# Tuning a nanobody against a Mesorhizobium EAL domain-containing protein

The starting design is a 125-residue nanobody that lays its CDR3 loop along a strand of the target, an EAL domain-containing protein from Mesorhizobium.

Target sequence: MGVQAPVRHLENVAEELVREAFRGSQLGYIVSIKATIAVVRELGPDLSVTDCELVGMIVELATHEGLFIAFDVSES

Starting nanobody: QVQLVESGGGLVQAGGSLRLSCAASGRTSSIAIAGWFRQAPGKEREFVAAIFWSSGSAYYADSVKGRFTISRDNAKNTVYLQMNSLKPEDTAVYYCAAETREVIIINRPESFAYWGQGTQVTVSS

Modelled complex:
Amino acid sequence: MGVQAPVRHLENVAEELVREAFRGSQLGYIVSIKATIAVVRELGPDLSVTDCELVGMIVELATHEGLFIAFDVSES
Amino acid sequence: QVQLVESGGGLVQAGGSLRLSCAASGRTSSIAIAGWFRQAPGKEREFVAAIFWSSGSAYYADSVKGRFTISRDNAKNTVYLQMNSLKPEDTAVYYCAAETREVIIINRPESFAYWGQGTQVTVSS
């Protein structure tokens, strides 16, 4: 059904996806980094940002919103 | 479909201990996260603890840190809540909860699709 718009590989696209993943969050909620990365990658499969960059965005946005963070990512 | 059945509740003196169990059945291989919530009369259901199934990483409400321990036994498909140094304010119905999808917000009831019927814990002074 028509031509799809190009996927933008900009930092603000990744930030918007993280913000959408946090929709409905309230002060004091605990957000999973692993689950957030998974959702962002599913919604933006062509994003060029690294997992390290995504973690940084997640921490920054979570801190701004007063959320706590579950660091449940694999160490290996 | 995941079914959850809690056990181990009861009456205990302040300072005592109880261990709650939550047996999961059905499509248990798809559980991503499990947890415990509690509800005292006249209050909203509140988060107690959660554990990520694969990693075993656990997170707790501030009010129970250092006193409660959540764990799981993958072979038995069972989640436990060891409750030590119990206080009268811990009196509540305790609910086991689980979710099979990725859960972004782990300490709200709306993130969990599967719930047990609850087990009463009463802590006397």
């Amino acid at each position: 059904m028509g031509v799809q718009a190009p996927v933008r590989h900009l930092e603000n696209v990744a930030e918007e996806l993280v913000r959408e993943a946090f929709r409905g969050s309230q002060l004091g909620y605990i957000v999973s980094i692993k689950a957030t990365i998974a959702v962002v990658r599913e919604l933006g499969p062509d994003l060029s940002v690294t997992d390290c960059e995504l973690v940084g965005m997640i921490v920054e946005l979570a801190t701004h919103e007063g959320l706590f963070i579950a660091f449940d990512v694999s160490e290996s | 479909q995941v079914q959850l059945v809690e056990s181990g509740g009861g009456l205990v003196q302040a300072g005592g201990s109880l261990r709650l169990s939550c047996a999961a059945s059905g499509r248990t291989s798809s559980i991503a996260i499990a947890g415990w919530f509690r509800q005292a009369p006249g209050k909203e259901r509140e988060f107690v603890a959660a554990i990520f199934w694969s990693s075993g990483s656990a997170y707790y409400a501030d009010s129970v840190k250092g006193r409660f321990t959540i764990s799981r036994d993958n072979a038995k498909n069972t989640v436990y809540l060891q409750m030590n140094s119990l206080k009268p304010e811990d009196t509540a119905v305790y609910y086991c909860a689980a979710e099979t999808r990725e859960v972004i917000i782990i300490n709200r009831p709306e993130s969990f699709a599967y719930w047990g019927q609850g087990t009463q814990v009463t802590v006397s002074s």

Residues are numbered sequentially along each chain, not by an antibody scheme. All structures and binding outcomes here are computed predictions, not measurements.

In CDR3, Ile104 and Ile106 form backbone hydrogen bonds with target Ser32 and Ile30, respectively, while Ile105, Asn107 and Arg108 gather around target Tyr29. From CDR2, Phe52 and Tyr59 rest near target Ala70. Each step mutates the working design, the best so far, and is compared with it.

## Step 1

What does p.Ile105Val do in CDR3?

Prediction: it scores level with the working design and is not kept. Valine loses target Ser25 but still meets Tyr29, suggesting that the Ser25 contact is dispensable.

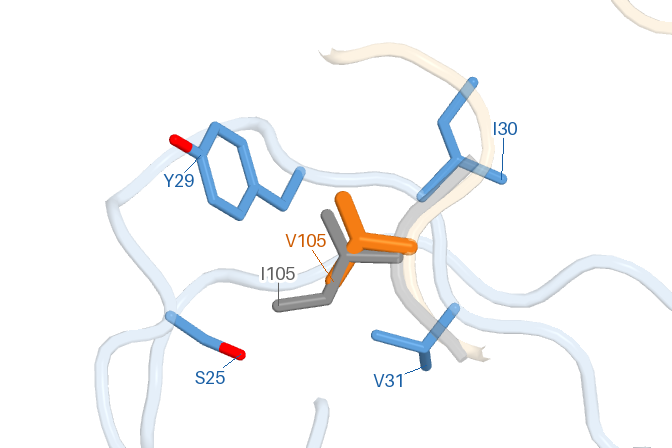
p.Ile105Val near target Ser25 and Tyr29, with the old side chain gray, the new one orange and target residues blue. These views use one predicted model apiece and draw its polar contacts as dashes; only those that persist from model to model count as bonds in the text.

## Step 2

How does p.Asn107Ser, further along CDR3, fare?

Prediction: it scores below the working design. Asparagine hydrogen-bonds to the target backbone at Gly28 and Ile30. Serine keeps only the Ile30 bond, probably being too short to bridge both.

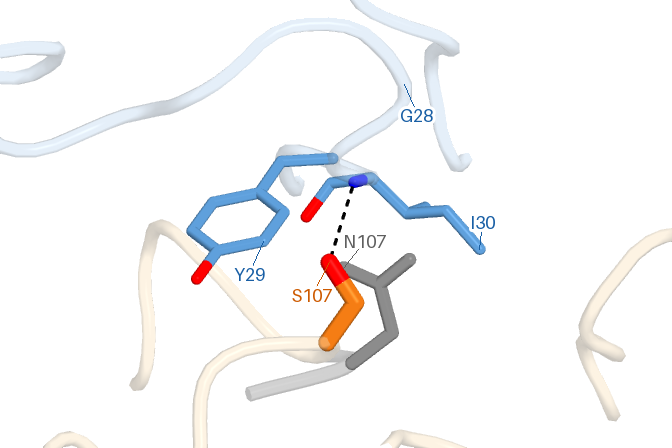
p.Asn107Ser beside target Gly28, Tyr29 and Ile30.

## Step 3

What if p.Phe52Lys and p.Tyr59Trp in CDR2 join p.Ile106Met and p.Asn107Tyr in CDR3?

Prediction: the combination scores far below the working design. No reliable binding arrangement emerges. The original residues all touched the target, around Ile30 or Ala70, and no single mutation can be blamed.

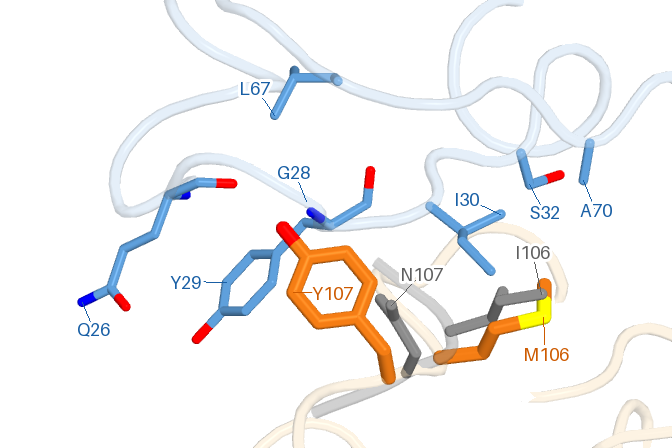
p.Asn107Tyr and p.Ile106Met laid onto the earlier pose, near target Gly28, Tyr29 and Ile30.

## Step 4

What follows from p.Ser54Gly in CDR2?

Prediction: the score is essentially unchanged, and serine stays. Neither residue makes lasting contact with the target, so the hydroxyl seems to matter little in this design.

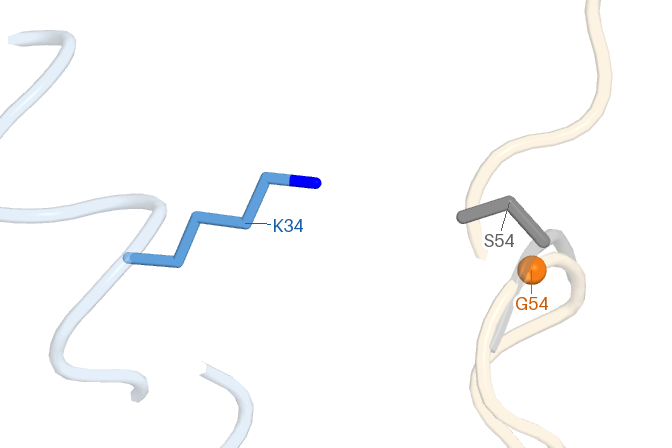
p.Ser54Gly with target Lys34.

## Step 5

What is the effect of p.Ile104Ala in CDR3?

Prediction: alanine scores far below isoleucine. Isoleucine fills a hydrophobic patch formed by target Ala21, Phe22, Val31, Ala35 and Val39. Alanine keeps the backbone bond to target Ser32 but reaches only Ala21 and Thr36, so lost nonpolar burial is the likely cost.

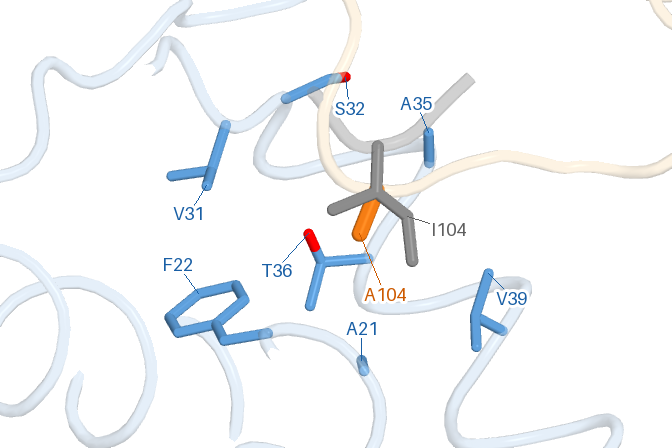
p.Ile104Ala among target Ala21, Phe22, Val31, Ala35 and Val39.

## Step 6

How does CDR3 respond to p.Asn107Gln?

Prediction: this variant lands far below the working design. The model cannot place it with confidence. Glutamine offers the same amide on a longer arm, so, taken with serine, it suggests that bonding to target Gly28 and Ile30 requires asparagine's reach.

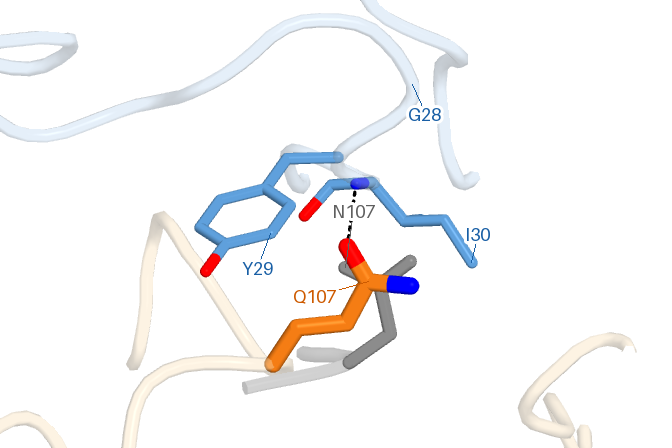
p.Asn107Gln near target Gly28 and Ile30.

## Step 7

What happens with p.Tyr59Ser in CDR2?

Prediction: it scores about the same, and tyrosine is retained. Tyrosine lies against target Ala70 and hydrogen-bonds to the Phe71 backbone, whereas serine only grazes Ile30 and Ala70. New contacts may compensate: nanobody Phe47 meets target Ile30, and nanobody Ser57 meets target Asp72.

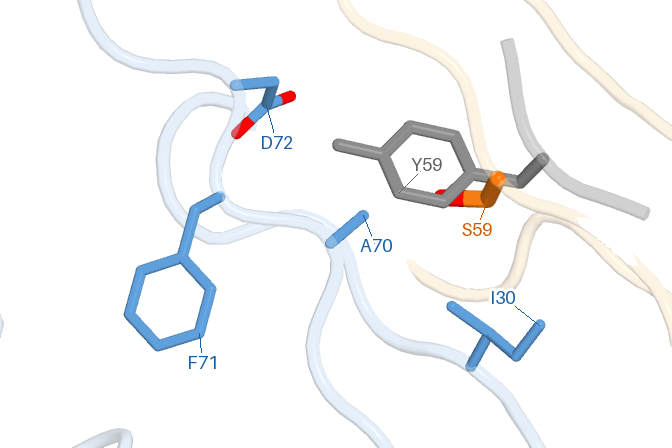
p.Tyr59Ser near target Ile30, Ala70 and Phe71.

## Step 8

And p.Tyr59Arg, at the same position?

Prediction: arginine scores far below tyrosine. The complex has no dependable geometry. Since serine is tolerated, losing the ring is an unlikely explanation; a long, charged side chain may suit the nonpolar surface around target Ala70 poorly.

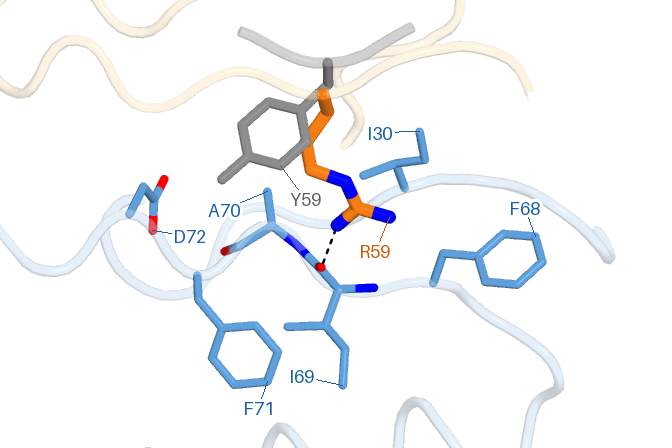
p.Tyr59Arg near target Ile30, Ala70 and Phe71.

## Step 9

What does p.Val103Pro do to CDR3?

Prediction: it scores above the working design and replaces it. Both residues merely brush target Ser32 and Ala35. Neighbouring Glu102, however, trades target Ala35 for a salt bridge with Lys34, while approaching the like-charged Asp72. Proline restricts the backbone and may hold the loop in a favorable shape.

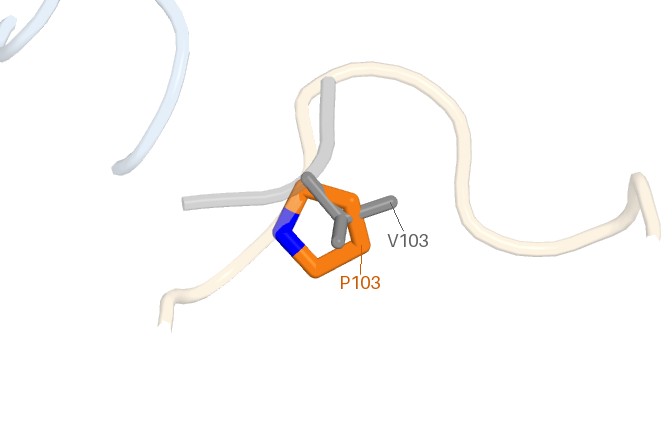
p.Val103Pro, with no target residue close enough to be drawn.

## Step 10

How do p.Arg101Trp, p.Pro103Trp, p.Ile105Lys and p.Asn107Gln fare together in CDR3?

Prediction: they score far below the working design. No convincing complex is found. The mutations remove Arg101, which paired with target Glu42, and alter residues facing target Tyr29. Gln107 was damaging alone, but the others' shares are unknown.

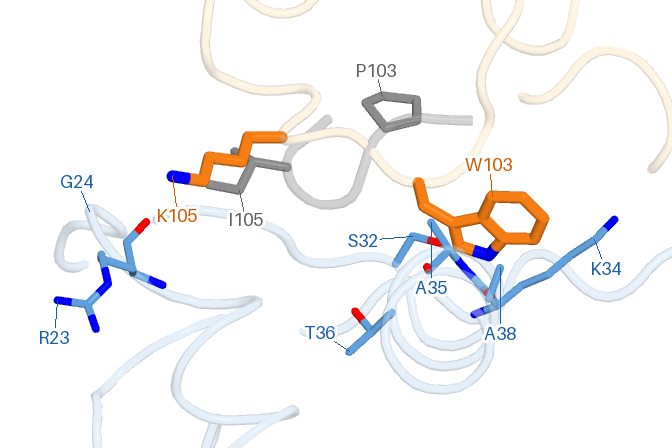
p.Pro103Trp and p.Ile105Lys laid onto the earlier pose, near target Arg23, Gly24, Ser32 and Ala35.

## Step 11

What comes of p.Ile105Ala in CDR3?

Prediction: the score falls below the working design's. Like valine, alanine loses target Ser25 and keeps Tyr29, so the contact partners don't explain the difference. A branched side chain may cover the ring better or favor an extended backbone.

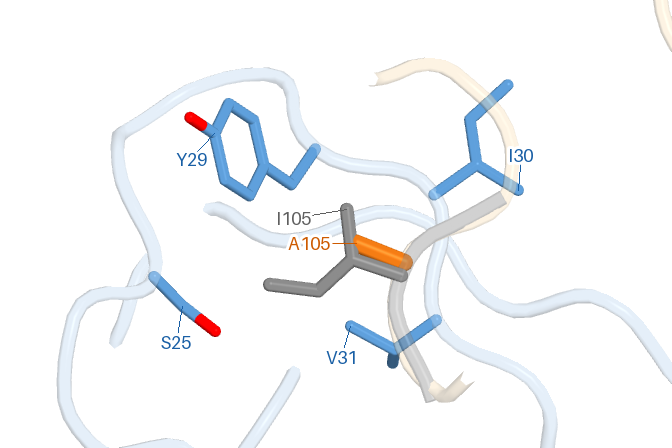
p.Ile105Ala near target Ser25 and Tyr29.

## Step 12

What about p.Ile105Pro instead?

Prediction: proline scores far below isoleucine. The nanobody's placement becomes uncertain. Position 105 lies between the residues that pair with the target's backbone at Ser32 and Ile30, and proline's ring may distort that stretch.

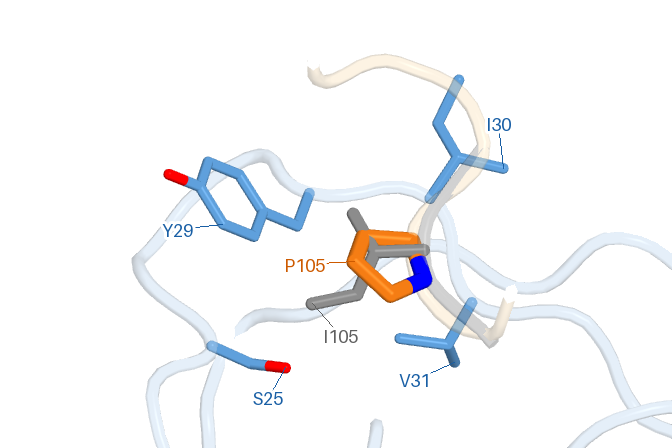
p.Ile105Pro near target Tyr29, Ile30 and Val31.

## Step 13

What does p.Glu102Thr change in CDR3?

Prediction: it scores above the working design and is carried forward. Threonine gives up the salt bridge to target Lys34 and settles against Ala35, with no negative charge near Asp72. In CDR2, Phe52 and Ser55 gain target Glu75, while Tyr59 loses its bond to target Phe71. Relieved repulsion and the new contacts plausibly outweigh the losses.

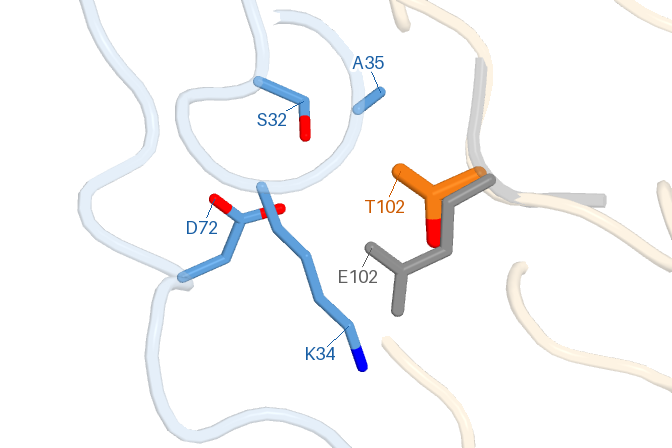
p.Glu102Thr near target Lys34, Ala35 and Asp72.

## Step 14

What results from p.Tyr59Val in CDR2 with p.Arg101Tyr, p.Ile104Asn and p.Arg108Val in CDR3?

Prediction: this set scores far below the working design. Val59 and Val108 keep their predecessors' partners, but Tyr101 loses the salt bridge to target Glu42, and CDR2 lets go of target Glu75. Asn104 swaps hydrophobic contacts for hydrogen bonds to target Ala21 and Thr36. That echoes step 5, though this mutation is not isolated here.

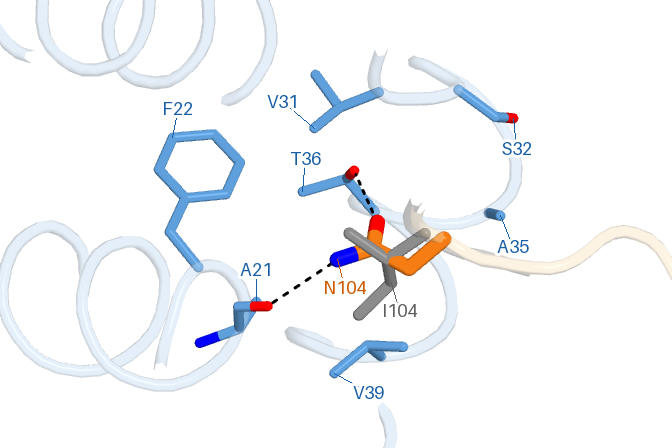
p.Ile104Asn among target Ala21, Phe22, Thr36 and Val39.

## Step 15

How does p.Ile105Val fare now that Thr102 and Pro103 are present?

Prediction: the two designs score alike, so isoleucine remains. Valine again keeps target Tyr29 and loses Ser25 at no apparent cost.

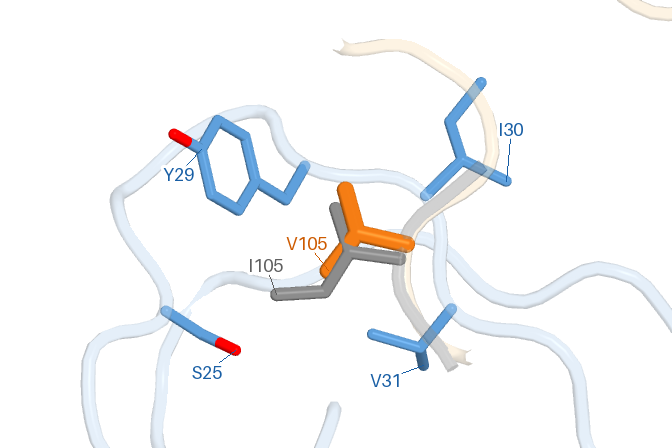
p.Ile105Val near target Ser25 and Tyr29.

## Step 16

What is the effect of p.Ser55Asp in CDR2?

Prediction: aspartate scores below serine. Serine's hydrogen bonds to target Glu75 disappear, as does nanobody Phe52's contact with that residue. The two carboxylates probably repel each other.

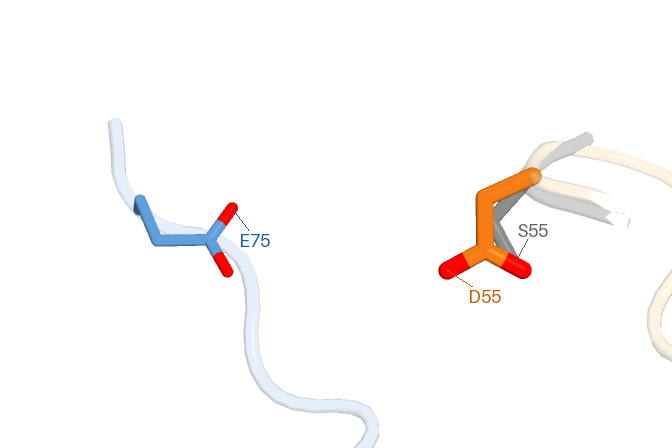
p.Ser55Asp with target Glu75.

## Step 17

What happens when p.Ala32Pro in CDR1 and p.Phe52Tyr in CDR2 join p.Thr100Glu and p.Ile105Val in CDR3?

Prediction: together they score above the working design, and all are kept. Tyr52 leaves target Ala70 but adds a hydrogen bond to Asp72, and nanobody Ser54 now bonds to target Glu75. Pro32 skims target Ser76, Glu100 makes no stable contact, and Val105 keeps target Tyr29. Hydroxyls suit this acidic patch, but no single mutation can claim the gain.

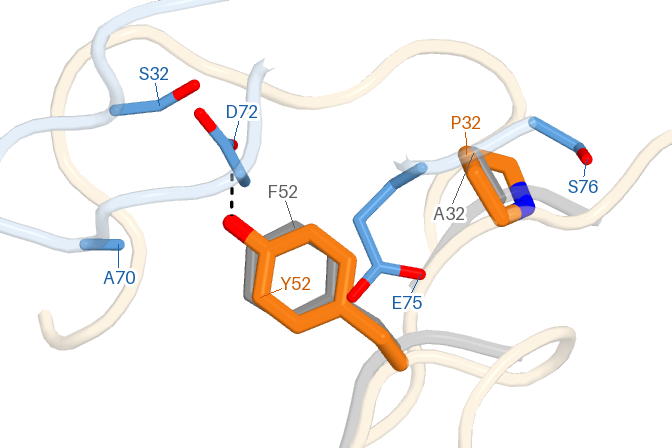
p.Phe52Tyr and p.Ala32Pro near target Asp72, Glu75 and Ser76.

## Step 18

How does p.Pro103Leu in CDR3 compare?

Prediction: leucine scores far below proline. Both touch target Ser32 and Ala35 only lightly, and small contact shifts elsewhere don't explain the drop. As in step 9, proline's value may lie in shaping the loop.

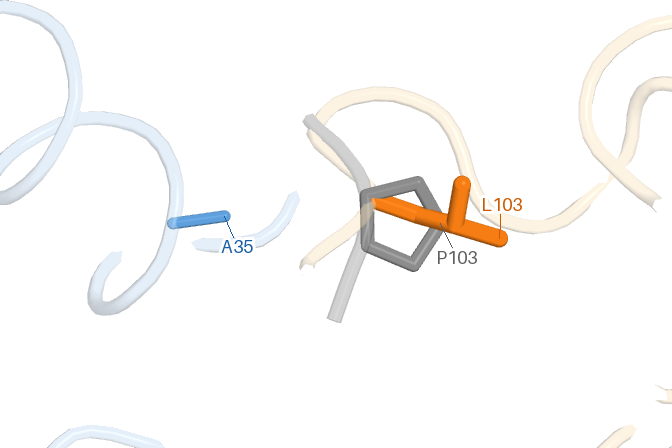
p.Pro103Leu near target Ala35.

## The resulting design

The best design comes from step 17 and carries p.Ala32Pro, p.Phe52Tyr, p.Thr100Glu, p.Glu102Thr, p.Val103Pro and p.Ile105Val. It scores far above the starting design, with a confidently predicted interface.

Final nanobody: QVQLVESGGGLVQAGGSLRLSCAASGRTSSIPIAGWFRQAPGKEREFVAAIYWSSGSAYYADSVKGRFTISRDNAKNTVYLQMNSLKPEDTAVYYCAAEERTPIVINRPESFAYWGQGTQVTVSS

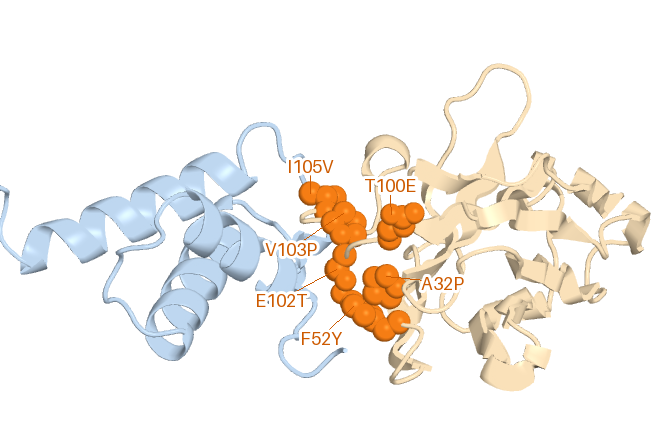
The whole final complex, with the target pale blue, the nanobody pale orange and side chains that differ from the start as orange spheres.

## What this target wants

The predictions favor a CDR3 that pairs with the target's backbone at Ile30 and Ser32. Nanobody position 104 needs a substantial hydrophobic side chain, here isoleucine, against target Ala21, Phe22, Ala35 and Val39. Position 105 takes isoleucine or valine beside target Tyr29, and 107 prefers asparagine for bonding to target Gly28 and Ile30. Proline is favored at 103, and threonine over glutamate at 102.

In CDR2, the favored design presents hydroxyls from Tyr52, Ser54 and Ser55 to target Asp72 and Glu75, although Tyr52 was never tested alone. Position 59 accepts tyrosine or serine.

The predictions argue against negative charge near that acidic patch, arginine at 59, leucine at 103, alanine at 104, alanine or proline at 105, and serine or glutamine at 107.